# Mutational analysis of a minibinder against a Streptomyces primase/polymerase domain protein

The target was a Streptomyces protein annotated as containing a bifunctional DNA primase/polymerase N-terminal domain; the sequence used may represent a single domain. The binding site comprised several strands, their neighbouring loops and part of a helix.

Target sequence: MHATITAETWLAEADPDGGHAARWLRAARLVVLPLGRRWCAVMAPAHDGLAAAAGVQGPTIHDPVGRSVFFLVPVATPWADDLGTRLLGEGHWLTVPSPSVLEPPGSYWISPPDGSGLLVDPVRLHAALAARHSGGRS

Starting minibinder, 92 residues: MSLEENIRVGERILSDEEFREEGKRAIRVYFPEEGEDEEVLERILEELIEEVREELRERLKRYPDMTEEQIEELIRQLFNAFLGVLWWRIKR

Co-folded model of the target and the binder:
Amino acid sequence: MHATITAETWLAEADPDGGHAARWLRAARLVVLPLGRRWCAVMAPAHDGLAAAAGVQGPTIHDPVGRSVFFLVPVATPWADDLGTRLLGEGHWLTVPSPSVLEPPGSYWISPPDGSGLLVDPVRLHAALAARHSGGRS
Amino acid sequence: MSLEENIRVGERILSDEEFREEGKRAIRVYFPEEGEDEEVLERILEELIEEVREELRERLKRYPDMTEEQIEELIRQLFNAFLGVLWWRIKR
Repeated sequence: MHATITAETWLAEADPDGGHAARWLRAARLVVLPLGRRWCAVMAPAHDGLAAAAGVQGPTIHDPVGRSVFFLVPVATPWADDLGTRLLGEGHWLTVPSPSVLEPPGSYWISPPDGSGLLVDPVRLHAALAARHSGGRS
Repeated sequence: MSLEENIRVGERILSDEEFREEGKRAIRVYFPEEGEDEEVLERILEELIEEVREELRERLKRYPDMTEEQIEELIRQLFNAFLGVLWWRIKR
């Protein structure tokens, strides 16, 4: 991992065919990437995920059509699939926008990757989501 | 599962009425004005399905051991991606 690679290059490296992925990102400003090779994603319902995003650092996507937020986490992240969330890894796919796409209507980055390799810390993420559920009771 | 069997699974999913209605709802989010014209909506849907079909075949070659559920998930992701591609070409 090197400070000189772009966020787009970093994203494209999730695909075994990074050149194909890079061409999608440049031409289409999005790409469908396999999960589980370089990173996984925690999927949360949008309401809870948007609130939790304020409490974490790292690449985070909001999908308004799917009403979900995706947090990019390390491969082999232990996750209990609780609090309405699910870990998505090998065998799953995620459509990611170009790092410059920061607003709807499609999926966009709440926090884009910066090429550094920083991922969301799953312990902090789980704590942020858990705080939502304990505070959200009526 | 063989490549030909996976292709047949994909064609079944792409022709499923619930999938197609879900696709129309997604198209309306991106193209609310165009989505009020049913003929335009159907044309957009068919274009996107054809793009998904073509890309799906390439992905099935690279990932031969997918389950039916994984193929369906991939189809949904590809559909959303091509919908986004279309939006960027037209609106931005």

All structures were computed, and every statement about binding came from a prediction rather than a measurement.

In the starting model, the binder engaged the site mainly through helix 5, which ran from target Gly91, His92 and Trp93 past Thr95 to Trp24 and Arg29. Binder helix 2 met the target loops bearing Val65 and Pro105. Each mutant was made from, and compared with, the best design so far, termed the incumbent.

## Arg62→Val

Binder Arg62, in helix 4, only grazed target Asp15. Introduced into the incumbent, Arg62→Val did not alter predicted binding. The valine brushed target Pro16, while binder Val29 and Tyr30 lost their packing against the target loops. Position 62 appeared to contribute little at this stage, and the starting design was retained.

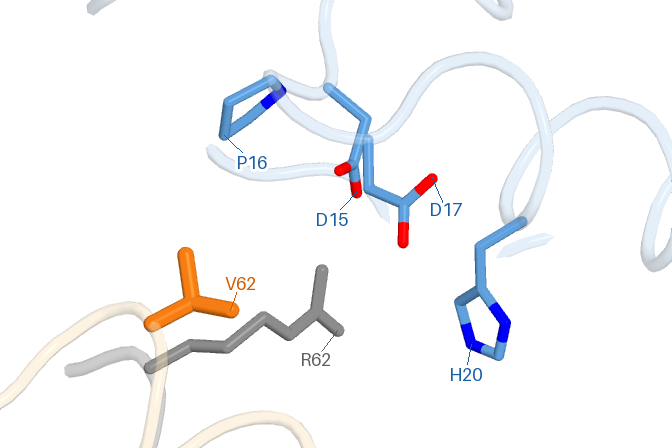
Arg62→Val, with the old side chain in gray, the new one in orange and target Asp15, Pro16, Asp17 and His20 in blue. Throughout, dashed lines are the polar contacts of just the one model drawn; some don't hold up in repeat predictions, and the text doesn't count them.

## Glu73→Asp

Binder Glu73, in helix 5, formed a hydrogen bond with target His92. With Glu73→Asp in the binder, predicted binding improved, and the mutation was carried forward. The shorter aspartate kept the negative charge but made only marginal contact with target His92 and Trp93. The hydrogen bond was apparently dispensable, although the contacts did not explain the gain.

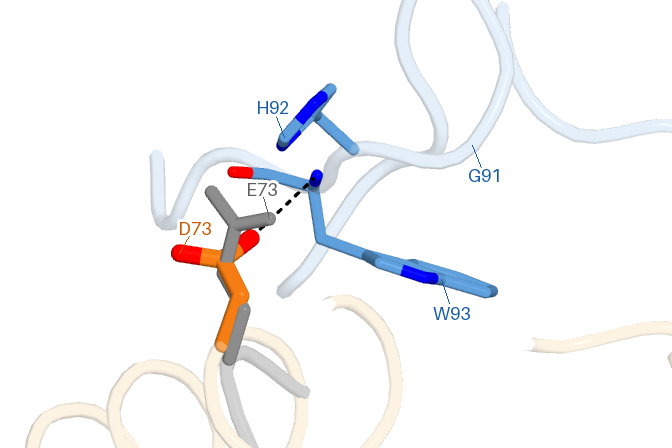
Glu73→Asp beside target Gly91, His92 and Trp93.

## Val85→Ala

Binder Val85, further along helix 5, rested against target Trp24. The computed outcome for Val85→Ala, relative to the incumbent, was a gain, and the alanine was kept. It lightly touched target Trp24, Ala28 and Leu30. Removing the branched side chain may have eased the fit against the target helix, and alanine's greater helical propensity may also have helped.

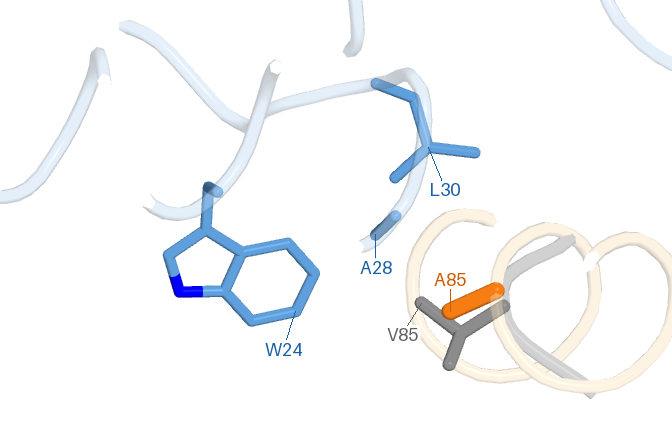
Val85→Ala with target Trp24, Ala28 and Leu30.

## Tyr30→Phe, Ile75→Leu, Asn80→Phe and Trp88→Asp

Binder Tyr30, in helix 2, lay against target Val65, Pro105 and Gly106. In helix 5, Ile75 and Asn80 had no persistent target contact, and Trp88 leaned on target Arg29 and Val101. The mutant carrying Tyr30→Phe, Ile75→Leu, Asn80→Phe and Trp88→Asp was predicted to bind more avidly than the incumbent, and all four mutations were adopted.

Phe30 retained contact with target Pro105 and Gly106, while Leu75 stayed off the interface. Phe80 reached a patch formed by target Asp63, Val65, Thr95, Gly106 and Ser107. Asp88 packed against target Arg29 and formed a salt bridge with it. Binder Arg92 also settled against that arginine, and binder Arg62 paired with target Asp15. Burial of the new Phe80 ring was a plausible contributor, but this mutant alone could not apportion the credit.

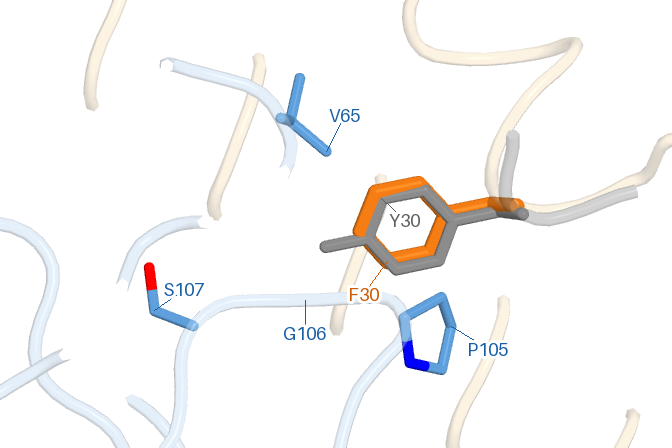
Tyr30→Phe with target Val65, Pro105, Gly106 and Ser107.

## Asp88→Asn

Binder Asp88 held the salt bridge to target Arg29. Swapped into the incumbent, Asp88→Asn left modelled binding unchanged and was not adopted. The neutral amide gave up the Arg29 contacts and hydrogen-bonded to the backbone of target Ala28. One polar interaction seemingly compensated for another, suggesting that the charge was not essential.

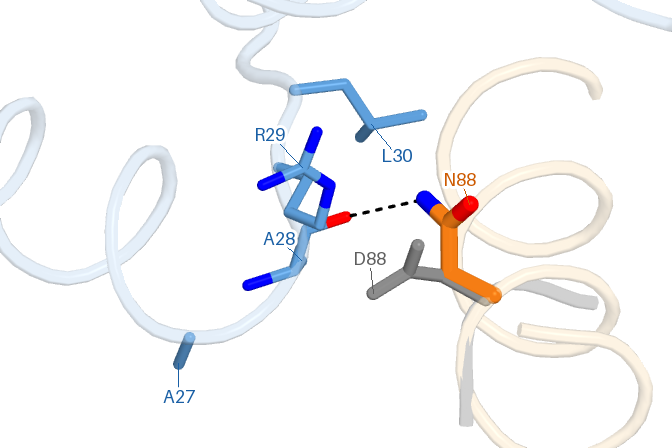
Asp88→Asn near target Ala27, Ala28, Arg29 and Leu30.

## Arg76→Asp

Binder Arg76, in helix 5, made no sustained contact with the target. With Arg76→Asp, predicted binding worsened greatly, and the mutation was rejected. The mutant could not be placed reliably on the target, so contacts offered no explanation. One possibility was that another acid near binder Glu72 and Asp73 replaced attraction along the helix with repulsion.

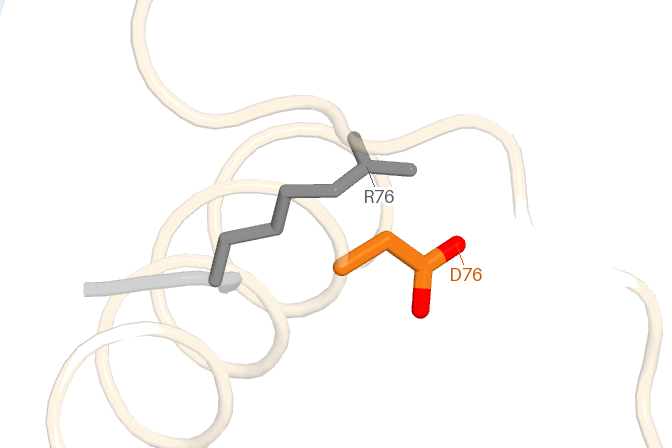
Arg76→Asp, with the mutant superposed on the earlier design's pose and no target residue near enough to be drawn.

## Glu69→Asp, Leu74→Phe, Leu78→Ala and Asp88→Thr

Along binder helix 5, Glu69 grazed target Arg86, Leu74 and Leu78 packed against target Trp93 and Val32 respectively, and Asp88 paired with target Arg29. The predicted result of combining Glu69→Asp, Leu74→Phe, Leu78→Ala and Asp88→Thr was a large loss, and the incumbent stood.

Asp69 had no stable contact, Phe74 reached target Val32 as well as Trp93, and Ala78 scarcely met that valine. Thr88 lay against target Ala28 and Arg29, bonding to the former's backbone. Despite new contacts elsewhere, binder Arg59 and Gln77 lost their interactions with target Val32, and binder Arg62 lost its salt bridge. Disturbed packing around that valine was a likely cause, though no mutation was isolated.

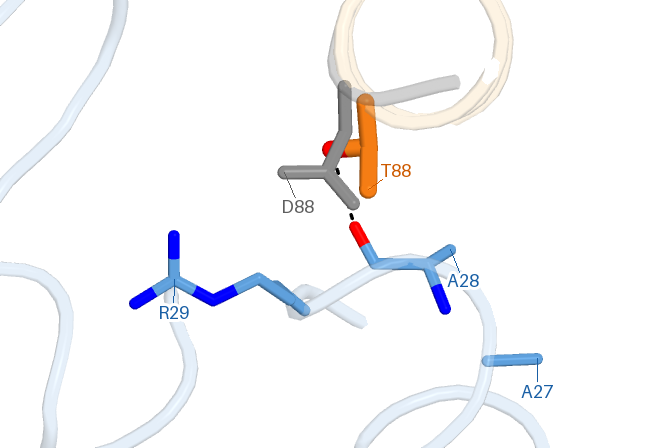
Asp88→Thr with target Ala27, Ala28 and Arg29.

## Val29→Ile

Binder Val29, in helix 2, packed against target Val65. The Val29→Ile mutant was expected to bind about as avidly as the incumbent, which was retained. Isoleucine made the same hydrophobic contact, and its extra carbon apparently found nothing further to bury.

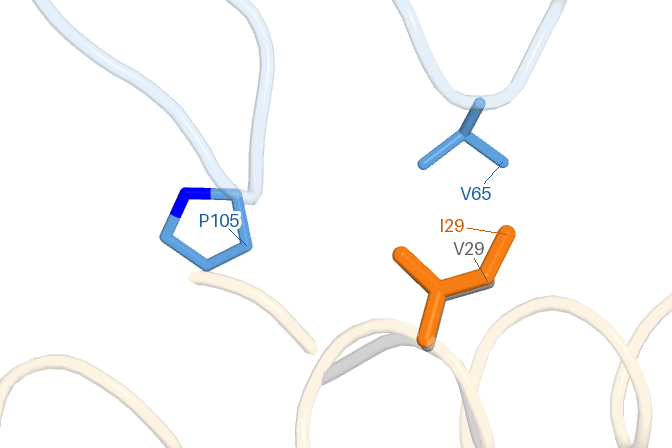
Val29→Ile beside target Val65 and Pro105.

## Gln70→Phe, Leu74→Phe, Ala81→Met and Arg92→Lys

In binder helix 5, Gln70 rested on target Gly91, Leu74 met target Trp93, and Ala81 lightly touched target Trp24, Leu30, Val32 and Thr95. The terminal Arg92 lay against target Arg29. Introduced together, Gln70→Phe, Leu74→Phe, Ala81→Met and Arg92→Lys severely impaired predicted binding and were discarded.

Phe70 covered target Gly91 and His92, Phe74 remained on target Trp93, and Lys92 only skimmed target Arg29. Met81 pressed against target Trp24, Leu30, Val31 and Val32. Binder Arg59 lost both its hydrogen bond to the target Val32 backbone and its packing against target Trp93. The added bulk may collectively have prevented close seating on the strands.

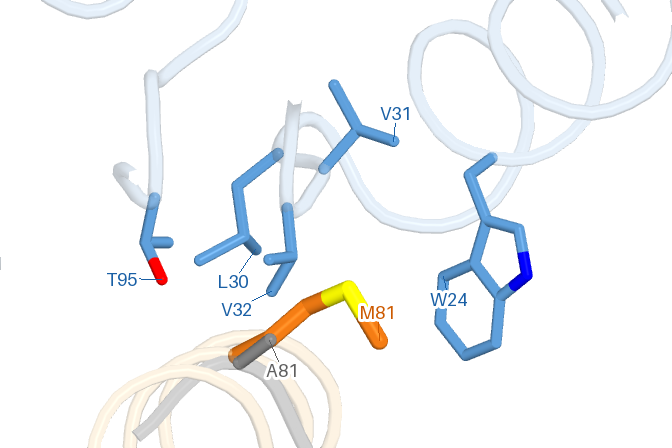
Ala81→Met among target Trp24, Leu30, Val31, Val32 and Thr95.

## Glu69→Asn

Binder Glu69, near the start of helix 5, made glancing contact with target Arg86. With Glu69→Asn, computed binding held steady, and the incumbent was kept. Asparagine made no lasting target contact, implying that this peripheral charge pairing mattered little.

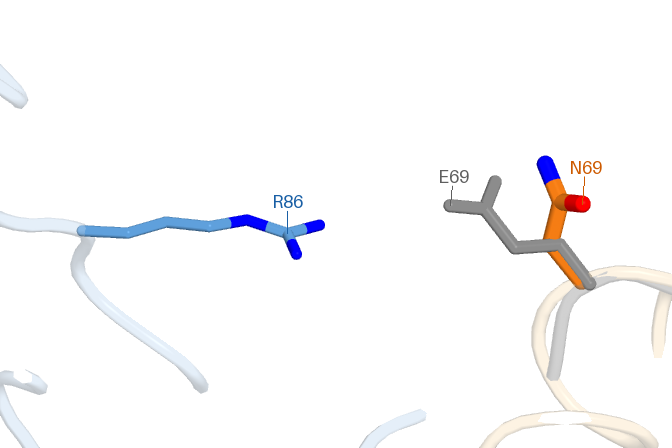
Glu69→Asn with target Arg86.

## Val29→Phe

Binder Val29 still lay against target Val65. Relative to the incumbent, the predicted outcome for Val29→Phe was neutral, and valine was retained. The ring spread across target Pro64, Val65 and Pro105. Binder Phe30 gained contact with target Val65, and binder Met66 replaced Arg59 against target Trp93. The position seemed to tolerate larger hydrophobic groups without rewarding them.

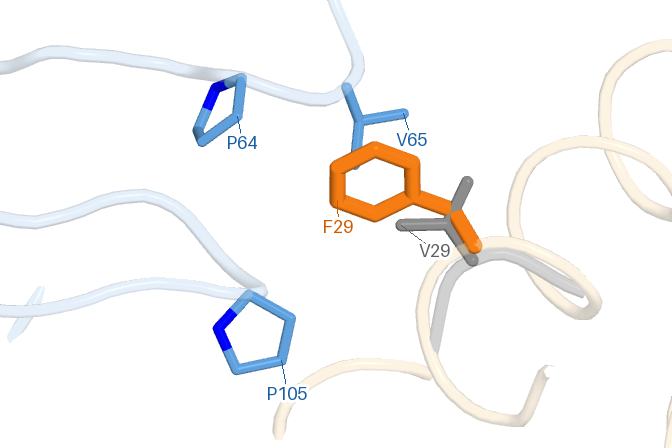
Val29→Phe with target Pro64, Val65 and Pro105.

## Phe30→Tyr

Binder Phe30 sat on target Pro105 and Gly106. The Phe30→Tyr revertant was predicted to bind less avidly than the incumbent and was rejected. Tyrosine kept both contacts, but binder Phe80 no longer reached target Gly106, and binder Arg62 lost its salt bridge. The hydroxyl may have been awkward to accommodate beside this loop, which suggested that Tyr30→Phe had contributed to the earlier combined gain.

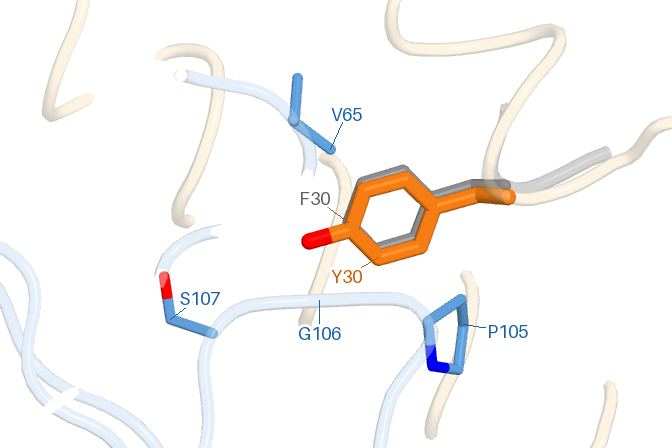
Phe30→Tyr beside target Val65, Pro105, Gly106 and Ser107.

## Ala26→Val, Phe30→Tyr, Leu78→Phe and Arg92→Glu

In binder helix 2, Ala26 brushed target Val65 and Phe30 covered target Pro105 and Gly106. Binder Leu78 and Arg92 met target Val32 and Arg29, respectively. Placed in the incumbent, Ala26→Val, Phe30→Tyr, Leu78→Phe and Arg92→Glu sharply weakened modelled binding, and none was kept.

Val26 packed against target Val65, Tyr30 and Phe78 kept their predecessors' partners, and Glu92 disengaged. Binder Phe80 lost target Asp63 and Val65, and binder Arg59 lost its bond to the target backbone. Tyr30 was already unfavorable alone, so the larger loss probably reflected additional costs, perhaps including crowding at positions 26 and 78.

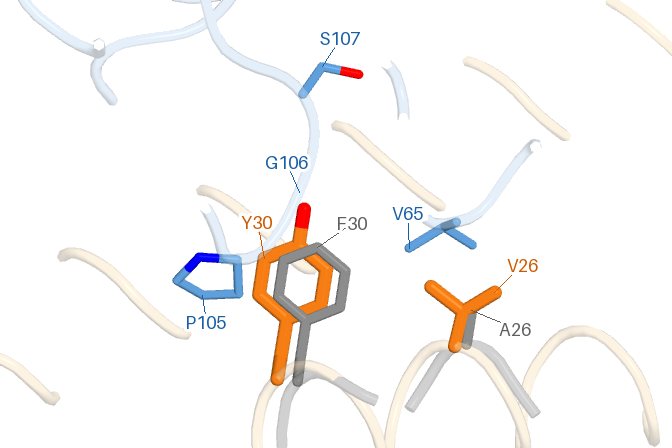
Phe30→Tyr and Ala26→Val with target Val65, Pro105, Gly106 and Ser107.

## Gln70→Phe, Leu74→Phe, Phe82→Tyr and Ala85→Leu

In helix 5, binder Gln70, Leu74 and Phe82 contacted target Gly91, Trp93 and Trp24, respectively, while Ala85 grazed target Trp24, Ala28 and Leu30. With Gln70→Phe, Leu74→Phe, Phe82→Tyr and Ala85→Leu, predicted binding became far worse, and the incumbent remained.

Phe70 additionally reached target His92, and Phe74 reached target Val32. Tyr82 stayed on target Trp24, and Leu85 pressed on target Ala28. Binder Met66 replaced Arg59 at target Trp93, and the salt bridge from binder Arg62 disappeared. Excess bulk was again a plausible cause. Leu74→Phe had appeared in three strongly disfavored mutants, but never alone, so its role remained uncertain.

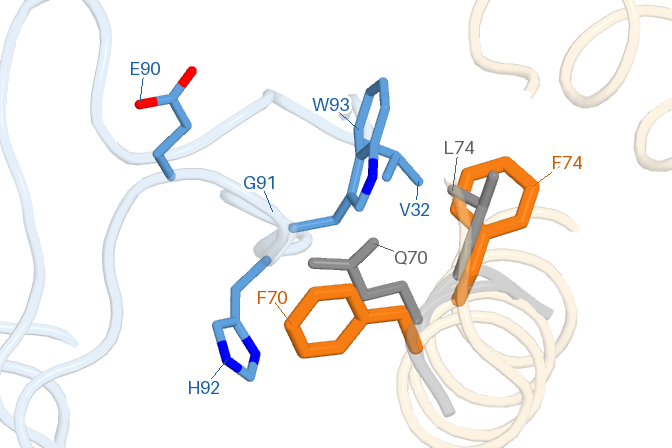
Gln70→Phe and Leu74→Phe with target Val32, Glu90, Gly91, His92 and Trp93.

## Gln77→Tyr

Binder Gln77, midway along helix 5, packed against target Val32, Trp93 and Leu94. Its amide hydrogen-bonded to the backbone and side chain of target Thr95, and its own backbone also bonded to that residue. The computed outcome for Gln77→Tyr was a large loss relative to the incumbent, and glutamine was kept.

Tyrosine preserved the packing and the bond from the binder backbone, but not the side-chain hydrogen bonds. Binder Arg59 and Asp88 also lost packing contacts. The ring lay against target Thr95 but presumably could not replace an amide able to donate and accept hydrogen bonds at that strand.

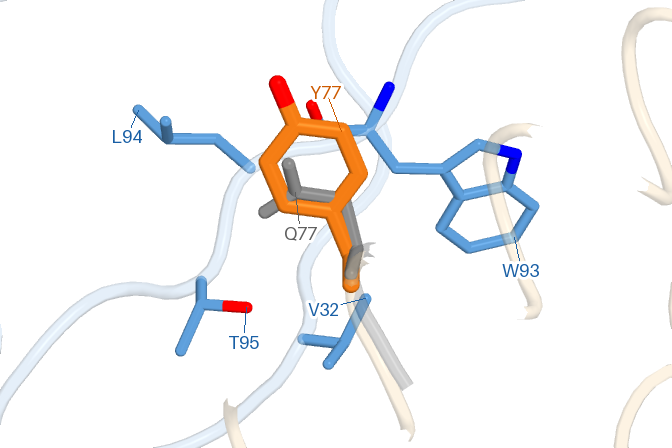
Gln77→Tyr with target Val32, Trp93, Leu94 and Thr95.

## Arg92→Glu

Binder Arg92, at the C terminus, lay against target Arg29 despite their like charges. The Arg92→Glu mutant was expected to bind less avidly than the incumbent and was not adopted. Glutamate formed no stable target contact, and binder Lys91 now lay near target Arg29. The reversal apparently sacrificed packing without gaining a salt bridge, a cost that may also have affected the earlier mutant containing it.

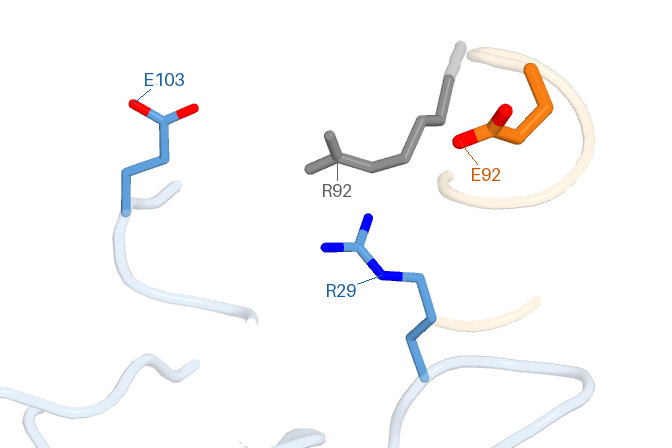
Arg92→Glu with target Arg29 and Glu103.

## The resulting design

The best design carried Tyr30→Phe, Glu73→Asp, Ile75→Leu, Asn80→Phe, Val85→Ala and Trp88→Asp. Its predicted binding was far better than that of the starting design, and its interface was modelled with confidence.

Final sequence: MSLEENIRVGERILSDEEFREEGKRAIRVFFPEEGEDEEVLERILEELIEEVREELRERLKRYPDMTEEQIEDLLRQLFFAFLGALWDRIKR

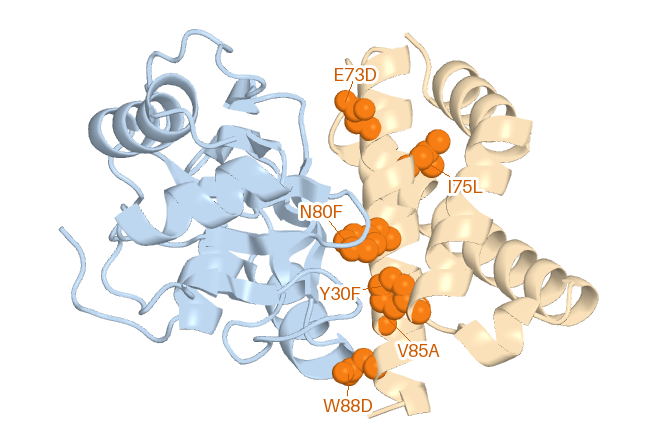
The final complex, with the target in pale blue, the binder in pale orange and side chains differing from the start as orange spheres.

## What the predictions favored

The predictions favored a closely seated helix 5, with Gln77 hydrogen-bonding to target Thr95. Around it, Leu74 and Leu78 covered target Trp93 and Val32, supported by binder Arg59 and Tyr63. Aromatic residues occupied the flanks: Phe82 on target Trp24, and Phe30, Phe80 and Trp87 along the target's Pro105–Ser107 loop. Individual mutations supported glutamine over tyrosine at binder position 77, phenylalanine over tyrosine at 30, and the smaller aspartate and alanine at 73 and 85.

The binder's periphery was more permissive. Position 29 accepted valine, isoleucine or phenylalanine, 69 accepted glutamate or asparagine, and 88 accepted aspartate or asparagine. The predictions argued against acids in place of Arg76 or Arg92, even though the former had no lasting target contact and the latter faced a positive charge. They also disfavored combinations that enlarged or reshaped the binding face at positions 70, 74, 78, 81 and 85, where new contacts came with the loss of existing ones.